# Mutating a minibinder against a Mesorhizobium multidrug transporter

The target was a multidrug transporter from Mesorhizobium: MRFAAVLNREGGTLRTTDLDALAERMRGMLEARGHRLEIDIVGGGEISAALAEVAGRRGVDVVLAGGGDGTISTAAAALVGSGKALAVLPAGTMNLFARGLGIPTALDAALASFAGADVATVDVATANGRIFVHQFSIGMHARMVRLRESMEFGSRLGKMRASVQAAWRTINSPRAMQVAMTIGEAEITARTTGIGITNNLFGEGHLPYADNPAGGVLGIYVMAARERSEFARLLFDVARGRWRDSAHVEVHQSNRVVLNIRSGISRLGAVMDGELVPLERRTTIESLPGALKVLVPSGAAWAKAA

The starting design was a 67-residue minibinder: DDDDSPDVAERDDSYVLTLRRNGKTRTAVVPKGASFQEKAGKLAAAVKDDPDAAPMAIAFLYALAQF

A model of the two together, with the target as the first chain:
Amino acid sequence: MRFAAVLNREGGTLRTTDLDALAERMRGMLEARGHRLEIDIVGGGEISAALAEVAGRRGVDVVLAGGGDGTISTAAAALVGSGKALAVLPAGTMNLFARGLGIPTALDAALASFAGADVATVDVATANGRIFVHQFSIGMHARMVRLRESMEFGSRLGKMRASVQAAWRTINSPRAMQVAMTIGEAEITARTTGIGITNNLFGEGHLPYADNPAGGVLGIYVMAARERSEFARLLFDVARGRWRDSAHVEVHQSNRVVLNIRSGISRLGAVMDGELVPLERRTTIESLPGALKVLVPSGAAWAKAA
Amino acid sequence: DDDDSPDVAERDDSYVLTLRRNGKTRTAVVPKGASFQEKAGKLAAAVKDDPDAAPMAIAFLYALAQF
Repeated sequence: MRFAAVLNREGGTLRTTDLDALAERMRGMLEARGHRLEIDIVGGGEISAALAEVAGRRGVDVVLAGGGDGTISTAAAALVGSGKALAVLPAGTMNLFARGLGIPTALDAALASFAGADVATVDVATANGRIFVHQFSIGMHARMVRLRESMEFGSRLGKMRASVQAAWRTINSPRAMQVAMTIGEAEITARTTGIGITNNLFGEGHLPYADNPAGGVLGIYVMAARERSEFARLLFDVARGRWRDSAHVEVHQSNRVVLNIRSGISRLGAVMDGELVPLERRTTIESLPGALKVLVPSGAAWAKAA
Repeated sequence: DDDDSPDVAERDDSYVLTLRRNGKTRTAVVPKGASFQEKAGKLAAAVKDDPDAAPMAIAFLYALAQF
């Protein structure tokens, strides 16, 4: 196969990596197996343009994107409809998309996993036509992200402290919205502090990603917890790994949802795949089943059990 | 509330999660690299006798899931 790689030099682990040495290793591994490799190393401001270029490049079978979840989300959006497969080289903090695909999160292990890899199809979703691969959220989550981004930190411990303080400030001062939702054919009006719309239902007992990235549905999570005692029950449910059935979060499934913000619309925006984006009064969210080709390690549980 | 403060401290092999709420202090100790389930269990145990601290424990779990 012909690979075109785009590496974000500002993406987490890659900032401290000898990228020329990495490029030589990648080339050696892929060419030893009869593949061809072209590599573009770019800064964060150049990622979208570089990914768009390789997505349109003739004779490319696989686009290898190296970076965190934001880089991977951008790569996925560029590749939907291209006929090319995405190979994910995880170099960020959480690497949620890679985890959901069964790709090792250590850099060398991820590279090695492409040796026996297969092409599979997975789902993406859209919010007003903009592609996301993980989550679109409003309310509490958007406020938390904006607060954290307003804080300064210079260390891993500092980042942990800032994240906890932002989460606490948000939970301790909840802001309710009135949202009318169309979920499939059902219409629901809710007063809620937060809504998360996920690309497939998230699994339990690990970081928030789907156990089946080809499940063909949106997960719709509406925060219903209102009192201090309800938080204690939620904590208990999460601790025992059974949060999906909790009465404190309403969970729905559909291939389509329309959100209409009736009141409480916030300048905080929405969070889409971890980034703050403008929030419109009306948002149409749809599942696009099988819309993305990915390179997955052989033996990935979700790909074989399907 | 002015005396409510979450904090994180680092030890050699663990993080110490401090939940100060309503004049009370609770502590959860989680190994570095602890799973999401393990963090949730430690936090739930730290606040089991104090439901008023549960929202702060949720804040820890949400914010530190990836750490």

All structures and binding effects here were computed rather than measured, so they may be mistaken.

The first trial made A63G in the binder's second helix, where alanine rested against the target's S163 and V164. The mutation was predicted to be harmless, with about the same rank, and the starting design remained the current lead. Glycine only grazed those residues and nearby A167, suggesting that the lost methyl group had contributed little.

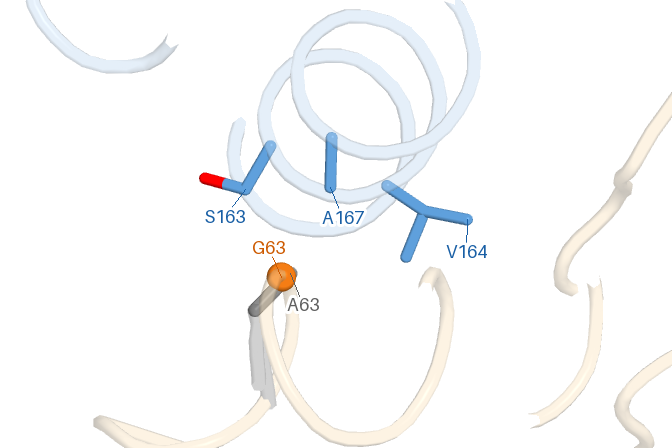
A63G beside target S163, V164 and A167, with the old side chain in gray, the new residue in orange and the target's residues in blue. These views use one predicted model apiece and draw its polar contacts as dashes; some don't hold up in repeat predictions, and the text doesn't count them.

A65M changed an alanine on the same helix that just brushed the target's L207. This design ranked higher and became the current lead. Methionine settled against L207 and P208 in a target loop, probably because its long, flexible side chain could cover a nonpolar surface that alanine scarcely reached.

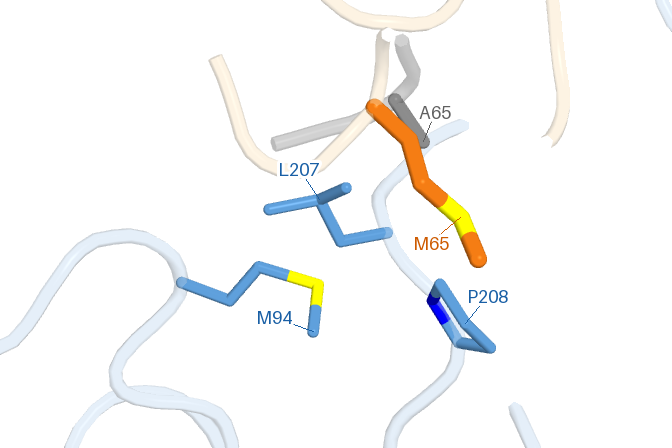
A65M with target M94, L207 and P208.

Next came P51W+A54H, early in the second helix. Proline had lightly touched target R228 and A232, while alanine sat against F231 and A232. The pair ranked far lower. Tryptophan only skimmed target R233 and histidine A232, and the binder's first helix lost contacts through F36 and Q37. The added bulk may have displaced the binder, though neither mutation could be blamed alone.

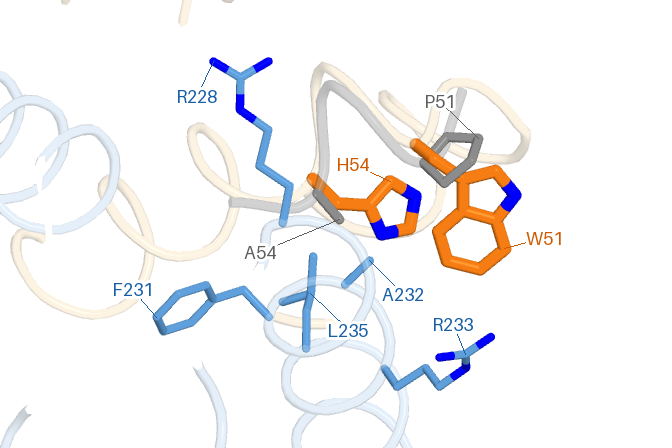
P51W+A54H with target R228, F231, A232, R233 and L235.

A9M+F67Q altered a first-strand alanine that grazed target L157, along with the binder's terminal phenylalanine, which lay against target R156, K159 and M160 and made a backbone hydrogen bond to R156. Together they were predicted to be harmful. Methionine found no steady partner, and glutamine hydrogen-bonded to R156 but nestled against M160 alone. Losing the ring's broad contact was a plausible cause, despite a new salt bridge from binder E10 to target R156.

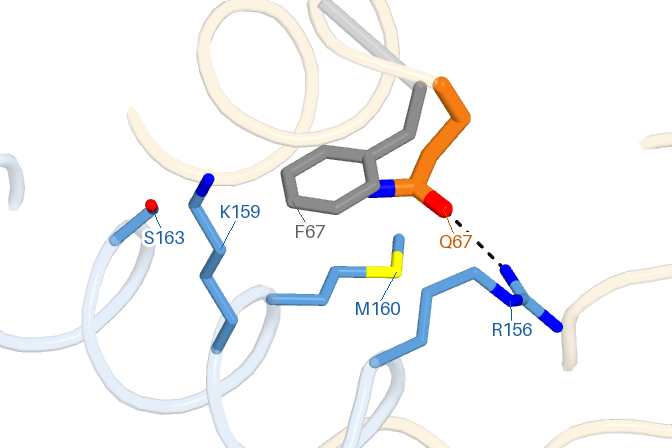
F67Q with target R156, K159, M160 and S163.

F60I+F67K replaced that same terminal ring and a second-helix phenylalanine that touched target V164. The design fell far lower in rank than the current lead. Isoleucine still met V164, but lysine retained only M160, and the binder's first strand lost its contacts with target L157. A positive charge may have been unwelcome near target R156 and K159, although this trial could not separate the two mutations.

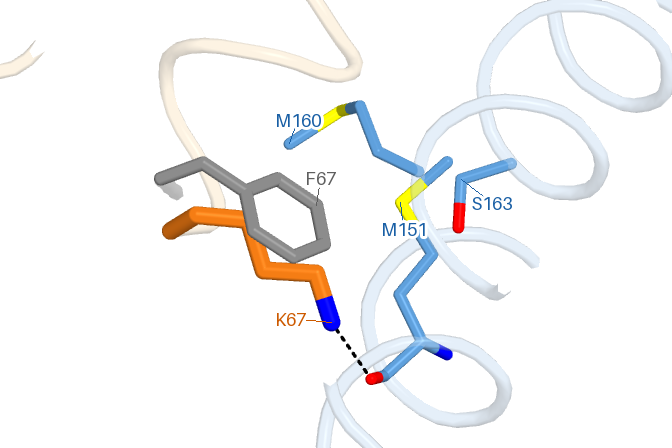
F67K with target M151, M160 and S163, the old binder overlaid on the new pose.

F67E changed only the terminal ring that lay across target R156, K159 and M160. It was predicted to be very harmful. Glutamate kept just the M160 contact and formed no salt bridge with either basic residue. Arginine and lysine have long hydrocarbon stems beneath their charges, and covering those with a ring apparently mattered more than offering an opposite charge.

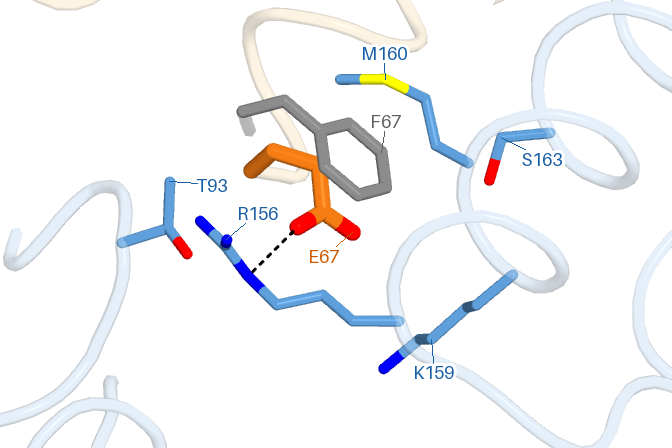
F67E with target T93, R156, K159, M160 and S163.

Q37S+Q66E replaced a glutamine in each helix. In the current lead, Q37 touched target G205 and hydrogen-bonded to the backbone of V238 and A239, while binder Q66 touched target M94 and hydrogen-bonded to R148. The rank was essentially unchanged, and neither mutation was kept. Serine hardly reached G205 and A239, whereas glutamate stayed on M94 and formed a salt bridge with R148. A gain may have offset a loss, or both may have mattered little.

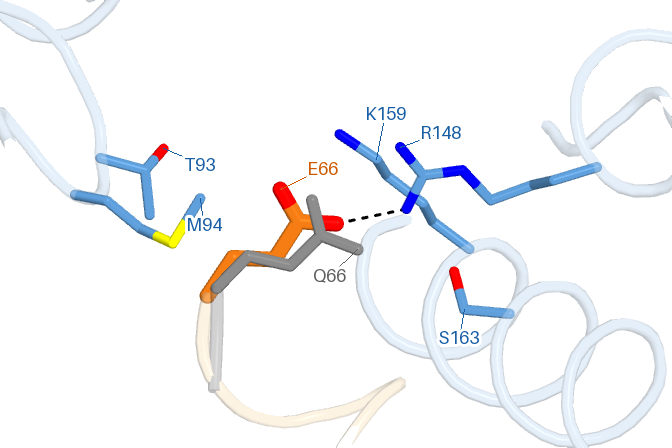
Q66E with target T93, M94, R148, K159 and S163.

In the binder's second strand, Y15I replaced a tyrosine that leaned on target M160. The result ranked far lower. Isoleucine still touched M160, while contacts shifted elsewhere, including the loss of binder E10 against target L157. The contacts did not readily explain so large a drop, though the ring may have helped hold the strands in position.

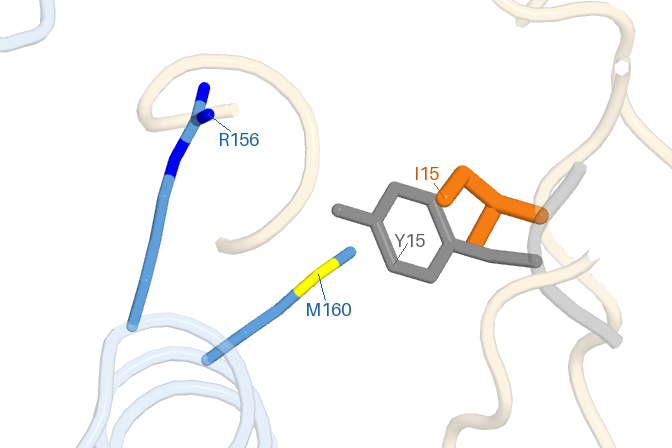
Y15I with target R156 and M160.

D7W+A40W introduced two tryptophans. The first-strand aspartate had formed a salt bridge with target R161, and the first-helix alanine had fitted against target V238 and A239. This combination was predicted to be strongly harmful. W7 lay against R161 without the charge pairing, W40 met target F236 instead, and binder F36 and Q37 lost contacts with V238. Either the missing salt bridge or crowding at the first helix could have been responsible.

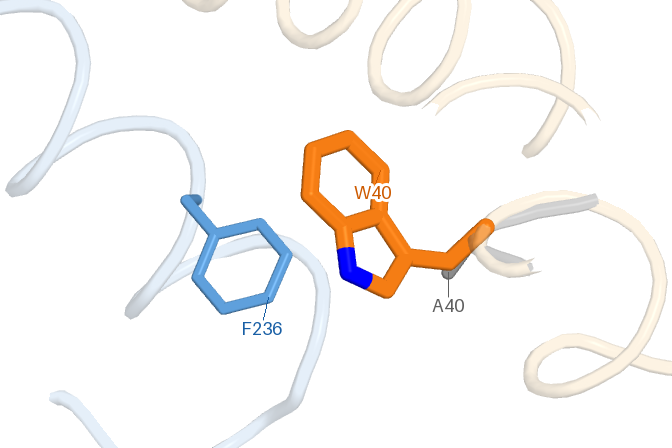
A40W with target F236, the old binder overlaid on the new pose.

L61M exchanged a second-helix leucine that, in the current lead, only brushed target L235 and V238. The mutant ranked lower. Methionine kept a faint contact with L235 alone. Such marginal contacts explained little, but branched leucine may have supported the binder's own fold better.

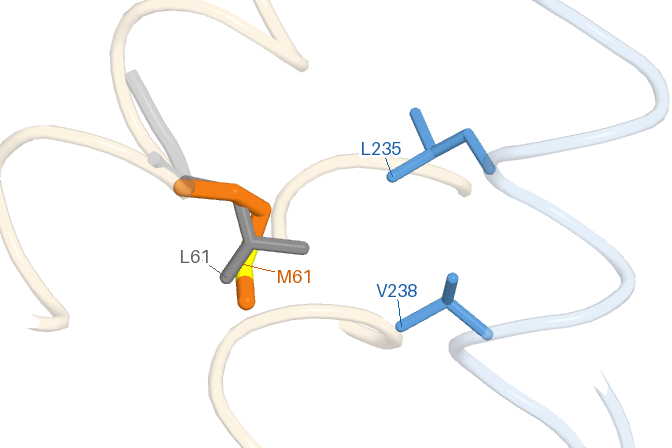
L61M with target L235 and V238.

D7F+M65R replaced the aspartate paired with target R161 and the methionine lying on target L207 and P208. The prediction placed it far lower. Phenylalanine touched R161 but could not form a salt bridge, and arginine turned to target M94, leaving the nonpolar loop patch. Binder F36 lost L207 as well. Both mutations gave up well-matched chemistry, so either might have driven the decline.

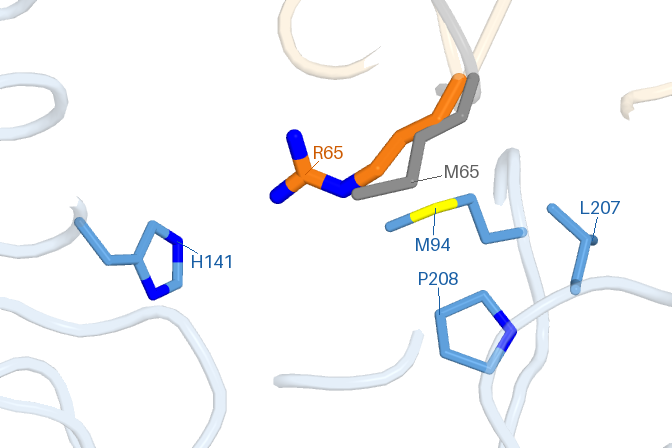
M65R with target M94, H141, L207 and P208.

F36R+Y62N changed an aromatic residue in each helix. Phenylalanine had contacted target H206, L207 and V238, and tyrosine had rested on target H141 and M144, with a hydrogen bond to H141. The pair was predicted to be very harmful. The binder could no longer be placed reliably on the target, so there were no new contacts to interpret. At least one ring probably supported the interface or the fold.

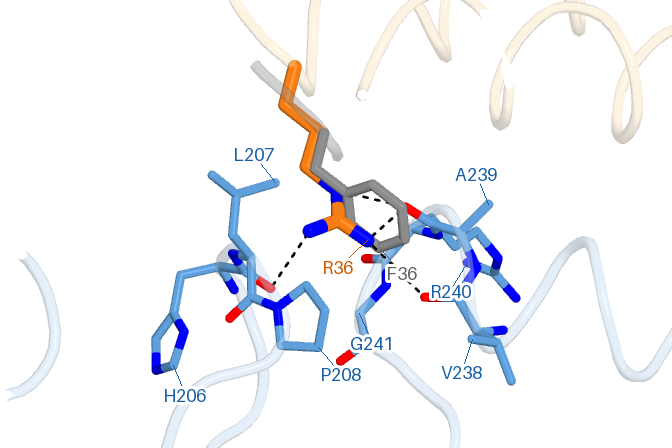
F36R with target H206, L207, P208 and V238 through G241.

F60L+A63G made two second-helix residues smaller: the phenylalanine on target V164 and the alanine on S163 and V164. Predicted to be helpful, the pair joined A65M in the current lead. Leucine kept V164, while glycine made only light contacts. Binder P55 and I58 gained target I171, and binder Y62 gained A167 but lost its hydrogen bond to H141. The smaller residues may have let the helix settle more snugly. A63G alone had been neutral in the starting design, but F60L was not tested alone, so the gain could have needed both.

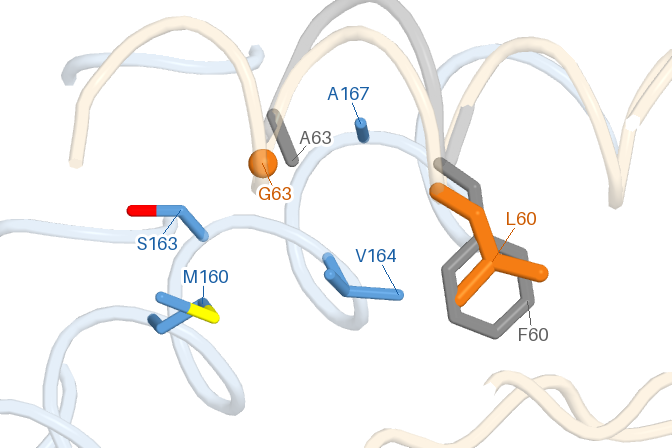
F60L+A63G with target M160, S163, V164 and A167.

F67K was then made by itself on the new lead, whose terminal ring still covered target R156, K159 and M160. It ranked lower. Lysine left all three for target T93, and binder Q66 moved from target M94 to S163. As with glutamine and glutamate here, the likeliest cost was losing the ring, perhaps compounded this time by charge repulsion.

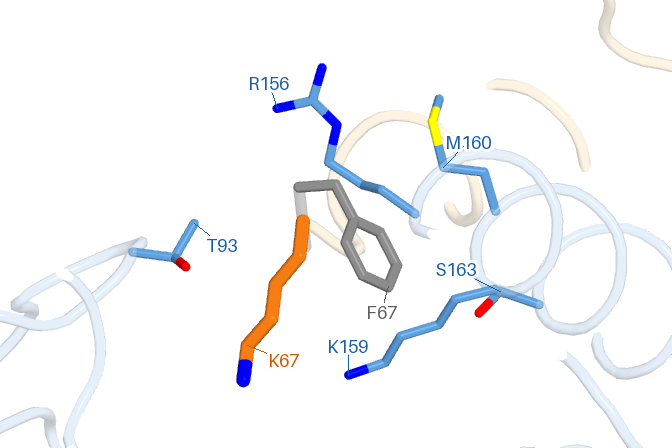
F67K with target T93, R156, K159, M160 and S163.

A54V enlarged the second-helix alanine that sat against target F231 and A232. The mutation was predicted to be harmful. Valine made no consistent target contact, and binder F36 and Q37 lost contacts with target H206, G205 and A239. This echoed the trial containing A54H and suggested that the site had little room beyond a methyl group.

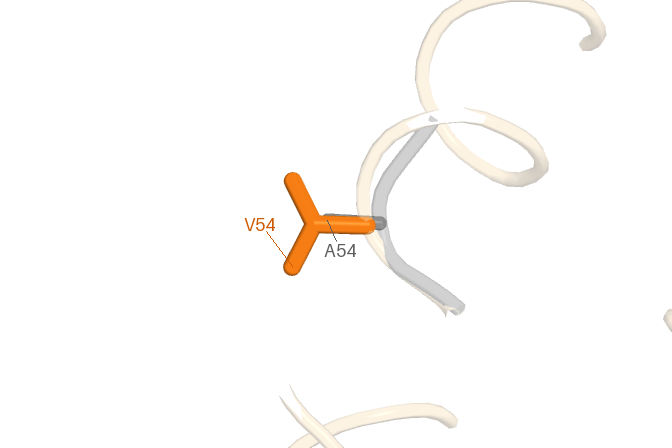
A54V with the old binder overlaid on the new pose and no target residue near enough to draw.

The best design overall carried F60L+A63G+A65M, ranked higher than the start and had a confidently predicted interface: DDDDSPDVAERDDSYVLTLRRNGKTRTAVVPKGASFQEKAGKLAAAVKDDPDAAPMAIALLYGLMQF

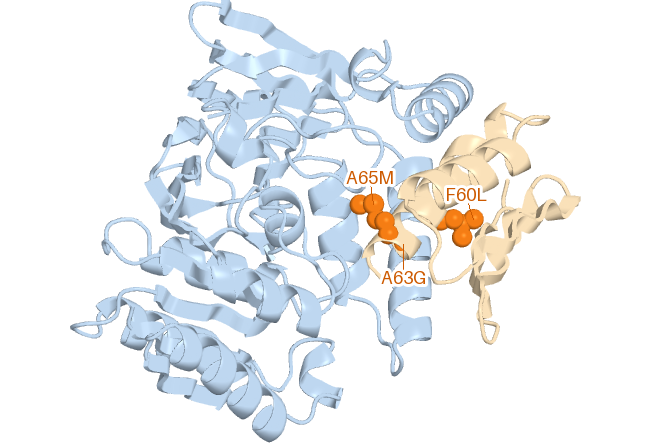
The final complex, with the target in pale blue, the binder in pale orange and the side chains changed by F60L+A63G+A65M as orange spheres.

The predictions favored a largely nonpolar interface built around the binder's second helix. The clearest preferences were methionine at 65, reaching target L207 and P208, and phenylalanine at 67, covering target R156, K159 and M160. Leucine at 60 and glycine at 63 were favored as a pair near target V164. Single mutations also supported keeping a small alanine at 54 against target F231 and A232, tyrosine at 15 against target M160, and leucine at 61.

Paired mutations gave less certain support for aromatic rings at binder positions 36 and 62, a small residue at 40, and aspartate at 7 opposite target R161, while 37 and 66 tolerated a joint polar swap. The predictions argued against polar or charged replacements at 67 and extra bulk at 54 and, more tentatively, against bulk at 40 or arginine at 65.